The target is a DUF4158 domain-containing protein from an unclassified Streptomyces, possibly just one domain of it.

Target sequence: MARTPLDELVEHWTLLKDEQALVSGKRGVTRLGFAVLLKFYTQYGRFPRNRAQLPGEAVEFVARQVQVPASELESYDWTGRTAEALVQRAMRSRPRKVRTRKGGPVPPPTRCR

Starting nanobody, numbered sequentially along the chain: QVQLQESGGGLVQPGGSLRLSCAASGSISNILNFGWYRQAPGKQRELVAAINTNGPAVYADSVKGRFTISRDNAKNTVYLQMNSLKPEDTAVYYCTAEGYGTYRKYWGQGTQVTVSS

Predicted starting complex, target first:
């Protein structure tokens, strides 16, 4: 199984402050499932077709951030249109700047900006 | 703007320990992640550890079990405790911070760590 490089894991699978707010009202497997779908959708512009498309390290990293064991995802309904609709609605309400895929220039060893 | 100031680097023998510190100042209320990168001469920079607002830490395989990243939110300071140091850990270590809302990554000046007999 291919592993997500550590740099990409942190860049793409860290819950941002507004994303933490979006998940804060959810509990258990729903919280974890929503968070995973949100980050996947933010990264790829689509939803996963199956669980194999979710890197295990990414799921574990998100699970620790929301304090829900990754094993809870075995009971999550990945095919539910309601979950996808909720993620898409949440994405429409986000500031445009938060949707930028990459940050600014990578400066070292030269001057940082 | 966020400013990062590293300290704690130096020369140490193999098997020894060092504790790096990185104090953040400026517009720091929106920092989401701190990280430590390192760059050895002639090599690409690599992320060795990162810690986010909720406290989970992640590590490169080459340092797992030996390095520990932590943060003190009251002091806006992040630490890297480096134990069981090896010559391969010799590098310039850079502190980084990622801010919410701008997706900007801020970099410190770097601190040299040298592991040698």
């Amino acid at each position: 199984m291919a592993r997500t490089p550590l740099d990409e894991l942190v860049e793409h699978w860290t819950l941002l402050k507004d994303e933490q707010a979006l998940v804060s009202g959810k509990r258990g497997v729903t919280r974890l499932g929503f968070a995973v779908l949100l980050k996947f959708y933010t990264q790829y512009g689509r939803f996963p077709r199956n669980r194999a498309q979710l890197p295990g390290e990414a799921v574990e990293f998100v699970a620790r951030q929301v304090q829900v064991p990754a094993s809870e995802l075995e009971s999550y309904d990945w095919t539910g249109r309601t979950a996808e609709a909720l993620v898409q609605r949440a994405m429409r309400s986000r500031p445009r700047k938060v949707r930028t895929r990459k940050g600014g220039p990578v400066p070292p060893p030269t001057r940082c900006r | 703007q966020v400013q990062l100031q590293e300290s704690g680097g130096g020369l140490v023998q193999p098997g020894g320990s060092l504790r790096l510190s990185c104090a953040a100042s400026g517009s720091i209320s929106n920092i989401l992640n701190f990280g430590w990168y390192r760059q050895a001469p002639g090599k690409q920079r690599e992320l060795v550890a990162a810690i986010n607002t909720n406290g989970p830490a992640v590590y490169a395989d080459s340092v797992k079990g030996r390095f520990t990243i932590s943060r003190d939110n009251a002091k806006n300071t992040v630490y890297l405790q480096m134990n069981s140091l090896k010559p391969e850990d010799t590098a310039v270590y850079y502190c980084t911070a990622e801010g919410y809302g701008t997706y900007r990554k801020y970099w410190g000046q770097g601190t040299q760590v040298t592991v040698s007999s």

All structures and binding outcomes here are computed predictions rather than measurements.

The first step, Y100Q in the binder's CDR3, is predicted to strengthen binding greatly. The tyrosine lies against target L16 and K17 and hydrogen-bonds to the backbone of D18. Glutamine keeps the K17 contact and bonds to that residue's backbone instead. Elsewhere, binder L32 reaches target K17, and binder N52 and P56 reach target F61, so the slimmer side chain may let the loops settle more closely. This variant becomes the incumbent, the design to beat.

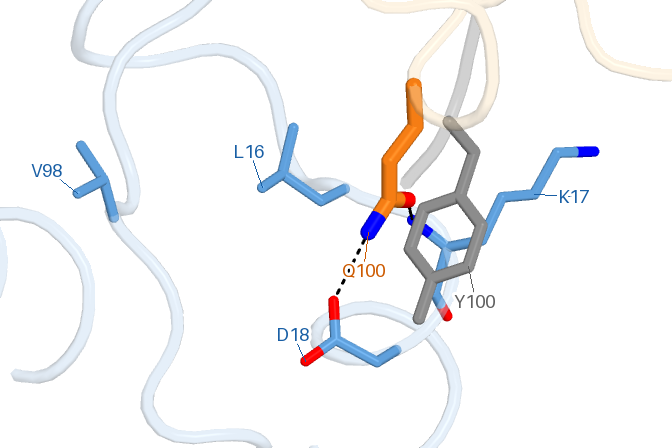
Y100Q near target L16, K17, D18 and V98, with the old side chain in gray, the new one in orange and target residues in blue. The close-ups each come from a single predicted structure, whose polar contacts are dashed; the description keeps to bonds found in a majority of the models.

With T53D in CDR2, predicted affinity decreases sharply. The threonine has no lasting contact, whereas aspartate forms a salt bridge with target K17 and a hydrogen bond to Q20. However, the pose shifts, and binder N52 and P56 lose target F61. The new polar pairings may come at the cost of better packing elsewhere.

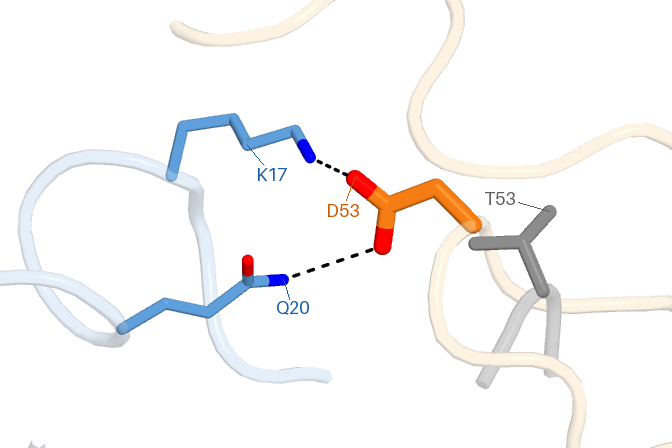
T53D with target K17 and Q20.

The combination I31V/T53D/N54I also scores far below the incumbent. Position 31 in CDR1 makes no consistent contact with either side chain. In CDR2, D53 again pairs with target K17 and Q20, and I54 rests against Q20 and Q65, which asparagine only grazes. The pose moves again, separating binder L32 from target K17 and binder N52 from target F61 and Q65. T53D is the natural suspect, given its result alone.

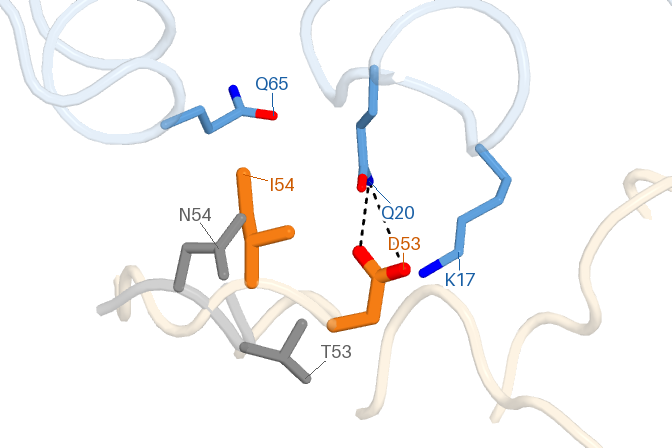
N54I and T53D beside target K17, Q20 and Q65.

Next, A57P in CDR2 is expected to hurt badly. The alanine has no persistent target contact in the incumbent, yet with proline the model cannot place the binder reliably. Proline restricts the backbone and removes its amide hydrogen, which this version of the loop may not accommodate.

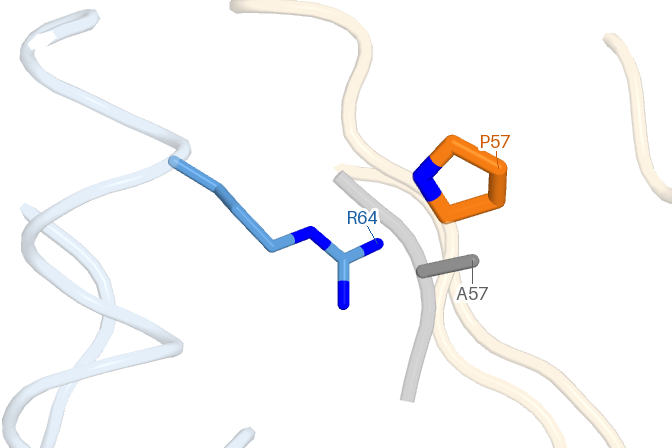
A57P near target R64.

N54I/A57P/V58A, all in CDR2, comes out far behind in the prediction. In the incumbent, N54 brushes target Q20, Q65 and Q67, while V58 sits against a hydrophobic patch of target L6, L9 and F61. The variant has no dependable pose to compare. Since A57P alone does similar damage, this step says little about the other two substitutions.

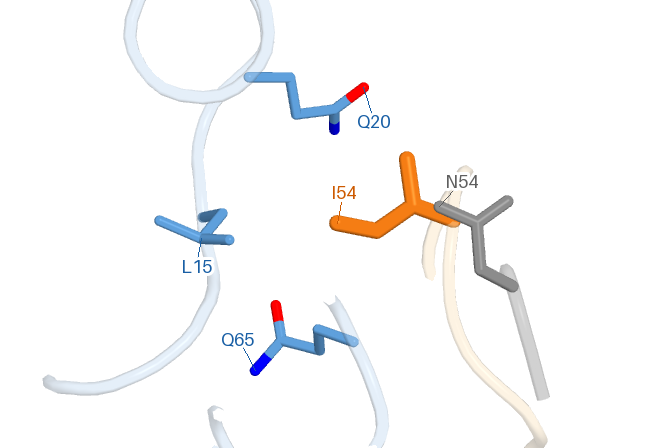
N54I with target L15, Q20 and Q65.

P56T in CDR2 is predicted to weaken binding severely. The proline lies along a target helix, touching F61, R64 and Q65, and the threonine variant yields no trustworthy placement. One plausible reading is that a polar hydroxyl suits this spot beside an aromatic ring poorly.

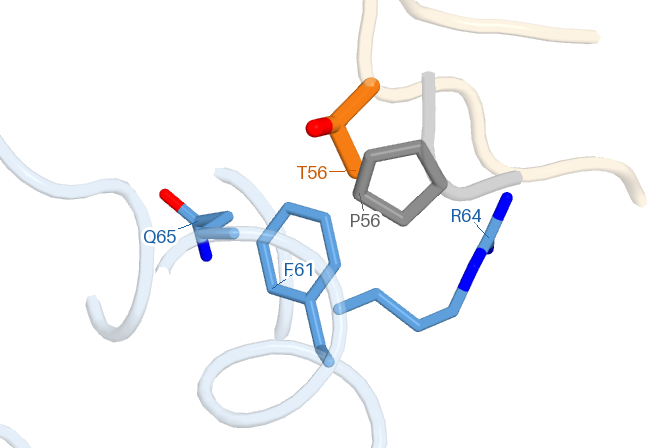
P56T next to target F61, R64 and Q65.

For L32D/Y103F/R104S, predicted affinity falls steeply. In the incumbent, L32 of CDR1 nestles against target T14, L16 and K17, while CDR3 residues Y103 and R104 touch target K102 and V106, respectively. The variant's docking is too uncertain to show new contacts. Putting a charge in place of a packed leucine could be costly, but the three effects cannot be separated here.

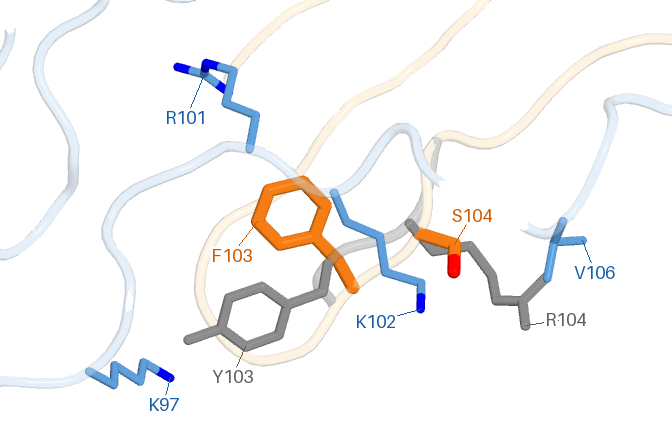
Y103F and R104S overlaid on the earlier design's pose, with target K97, R101, K102 and V106.

The CDR2 substitution N52Q scores far below the incumbent. Asparagine fits against target F61 and Q65, while glutamine leaves the model unsure where the binder sits. Both carry the same amide, so the extra length is the likely difficulty.

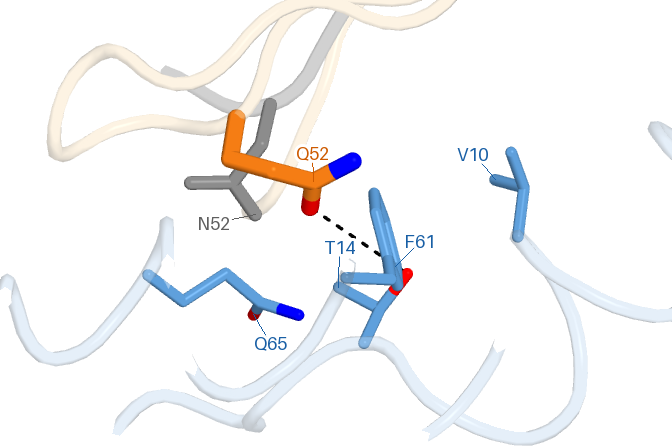
N52Q among target V10, T14, F61 and Q65.

A50P, at the start of CDR2, is expected to hurt. Alanine only skims target V10, whereas proline contacts both L6 and V10. Binder A57 also gains a backbone hydrogen bond to target R64, and binder T102 meets target E11. These added contacts do not explain the decline, though proline may strain the strand it occupies.

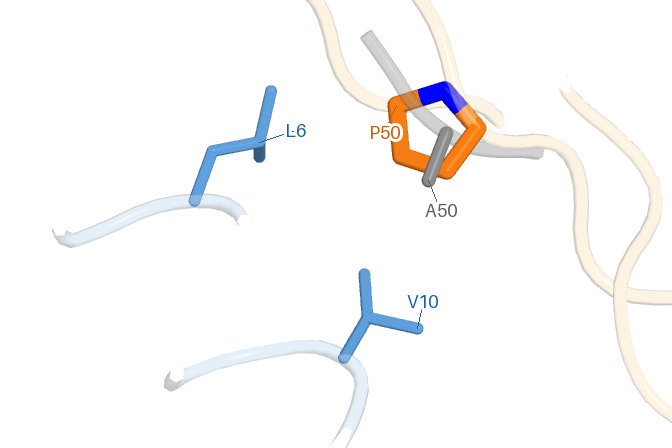
A50P beside target L6 and V10.

P56V/V58A/G99D comes out ahead in the prediction. In CDR2, V56 keeps proline's contacts with target F61, R64 and Q65, while A58 retains F61 but gives up L6 and L9. Position 99 in CDR3 has no stable contact before or after. Binder A57 gains a backbone hydrogen bond to target R64, and binder Y103 meets target L16, although binder L32 loses target K17 and binder N52 slips off target F61 and Q65.

Valine has nearly the shape of threonine without the hydroxyl, which fits a preference for nonpolar residues at 56. Still, no single substitution can take the credit, and all three pass into the new incumbent.

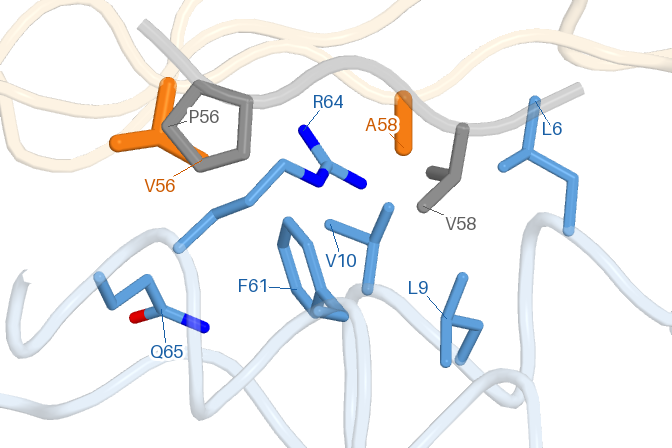
P56V and V58A with target L6, L9, V10, F61, R64 and Q65.

Y103W in CDR3 leaves predicted affinity about the same. Tyrosine now touches target L16 and V98, and tryptophan keeps only L16. The larger ring appears to add nothing useful, and Y103 stays.

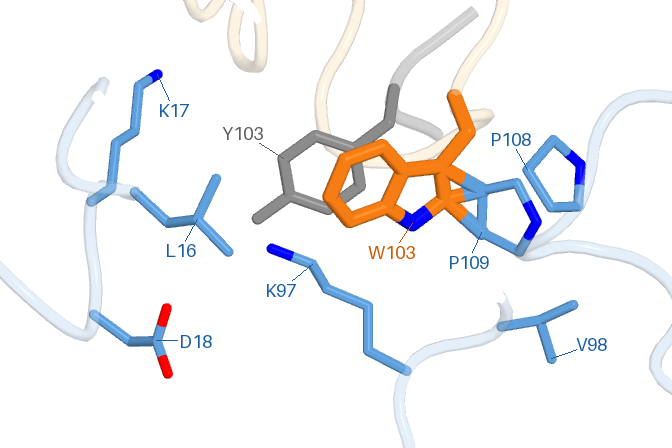
Y103W with target L16, K17, D18, K97, V98, P108 and P109.

Shortening a CDR3 side chain with Q100N makes no clear difference to the prediction. Like glutamine, asparagine lies against target K17, and it adds a hydrogen bond to that backbone, which glutamine lacks in this incumbent. Binder S29 also bonds to K17 through the backbone, but binder Y103 loses target L16 and V98. The gains and losses may cancel, and Q100 is kept.

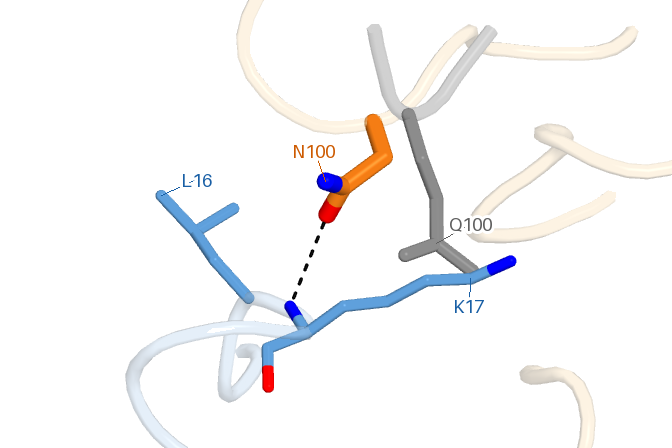
Q100N beside target L16 and K17.

A58M in CDR2 scores level with the incumbent. Methionine keeps alanine's contact with target F61 and extends to L9. Filling more of this hydrophobic patch brings no evident reward, so alanine remains.

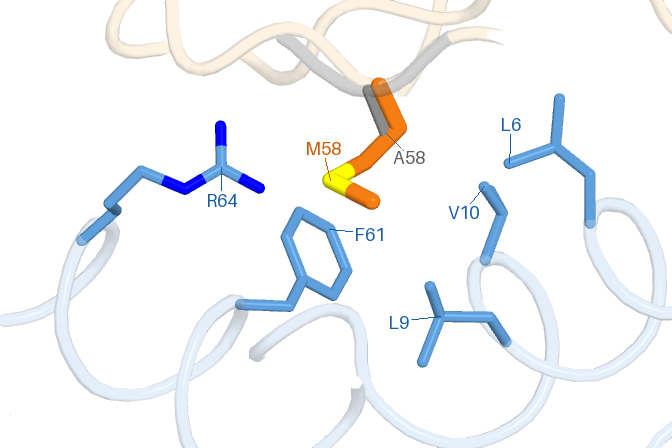
A58M near target L6, L9, V10, F61 and R64.

Y103F, this time alone, is expected neither to help nor to hurt. Phenylalanine holds the CDR3 contact with target L16 and lets go of V98, suggesting that the tyrosine hydroxyl is dispensable. That points toward L32D or R104S in the earlier triple, although the background differs. The incumbent is unchanged.

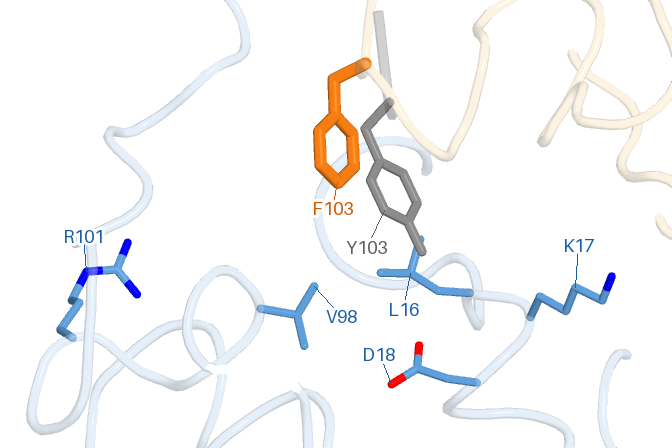
Y103F with target L16, K17, D18, V98 and R101.

With N52T in CDR2, predicted affinity increases. Asparagine by now makes only glancing contact with target T14 and Q65, whereas threonine sits firmly against F61 and Q65. Binder N54 gains a hydrogen bond to the backbone of target Q65, and binder framework residue K64 forms a salt bridge with target E57. A short, branched side chain seems to seat the loop well on this helix, consistent with the poor result for the longer glutamine. T52 joins the incumbent.

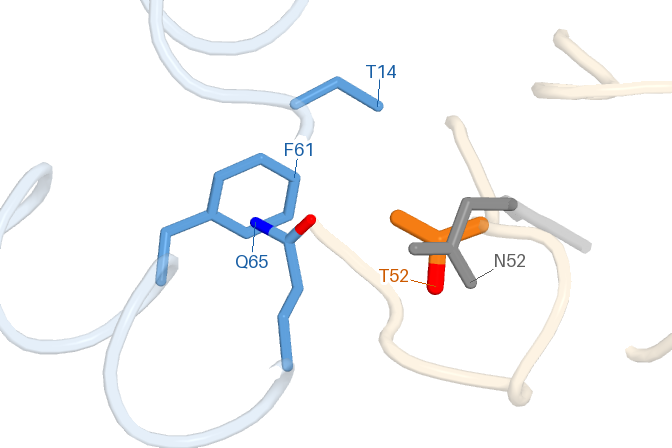
N52T beside target T14, F61 and Q65.

A50W/T52L/Q100T is predicted to weaken binding. In CDR2, W50 touches target V10 as alanine does, and L52 adds T14 to the F61 and Q65 contacts. In CDR3, T100 stays against target K17. The losses appear in CDR1, where L32 leaves target T14 and L16 and N33 loses its hydrogen bond to T14. Extra bulk in CDR2 may push CDR1 away, though no substitution is isolated.

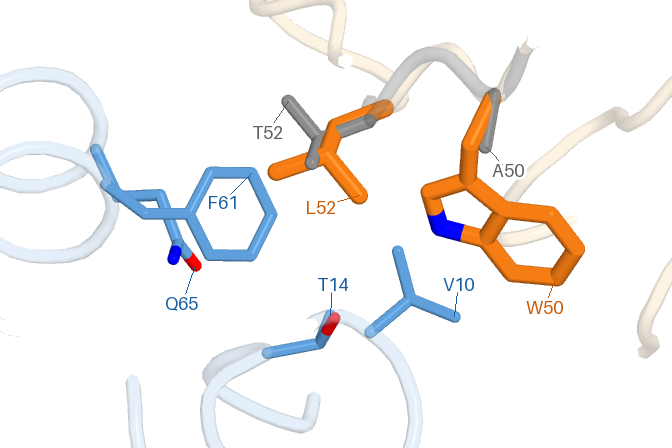
T52L and A50W with target V10, T14, F61 and Q65.

Tried on the current incumbent, A57P scores about even with it. Alanine's backbone hydrogen bond to target R64 disappears, and proline only lightly touches F61 and R64. The same substitution was very damaging earlier, so its effect depends on context, perhaps because the neighboring residue 56 is no longer also a proline. A57 is retained.

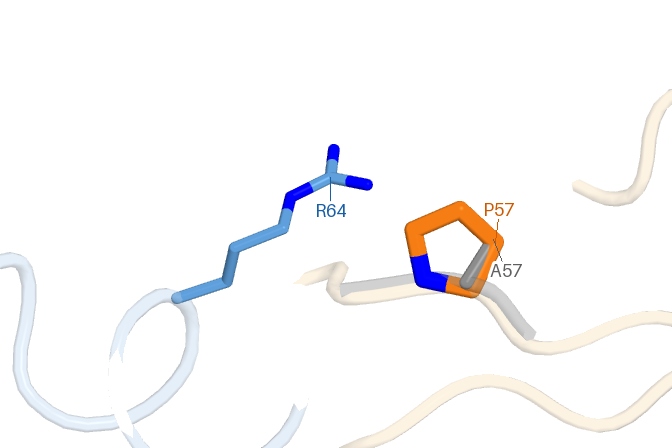
A57P beside target R64.

The best design overall carries N52T/P56V/V58A/G99D/Q100N's parent residue Q100, that is, N52T/P56V/V58A/G99D/Y100Q relative to the start. It scores far above the starting nanobody, and its interface is predicted with confidence.

Final sequence: QVQLQESGGGLVQPGGSLRLSCAASGSISNILNFGWYRQAPGKQRELVAAITTNGVAAYADSVKGRFTISRDNAKNTVYLQMNSLKPEDTAVYYCTAEDQGTYRKYWGQGTQVTVSS

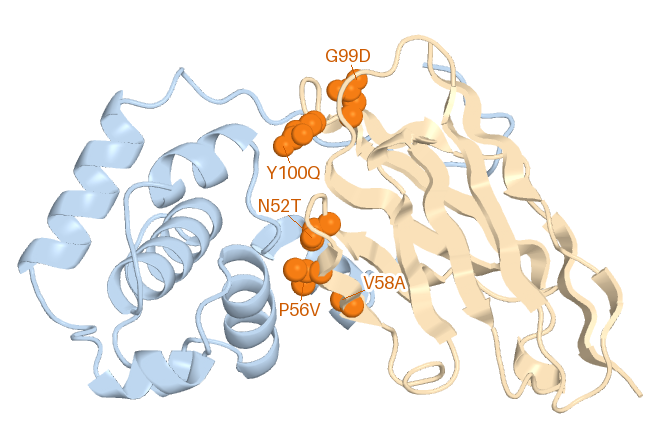
The final complex, with the target in pale blue, the binder in pale orange and side chains that differ from the start as orange spheres.

Against this target, the predictions favor a compact CDR2 laid along the helix bearing F61, R64 and Q65. That means a short side chain such as threonine at binder position 52 and a nonpolar one at 56, with the A57 backbone and N54 supplying hydrogen bonds. Alanine suffices at 50, facing target V10, and at 58, facing target F61.

Around target T14, L16 and K17, the favored design keeps binder L32 for packing and N33 for its hydrogen bond. Glutamine at binder position 100 is preferred to tyrosine, with asparagine comparable, while tyrosine, phenylalanine and tryptophan serve about equally at 103. The framework contributes too: binder Y37 bonds to target D7, binder L47 covers target L6 and D7, and binder K64 pairs with target E57, although none of these was varied.

The predictions argue against aspartate at binder position 53, glutamine at 52, threonine at 56 and proline at 50, and they advise caution with proline at 57 or added bulk at 50 and 52 together. A new contact is a poor guide on its own, since in these models it can accompany the loss of packing elsewhere.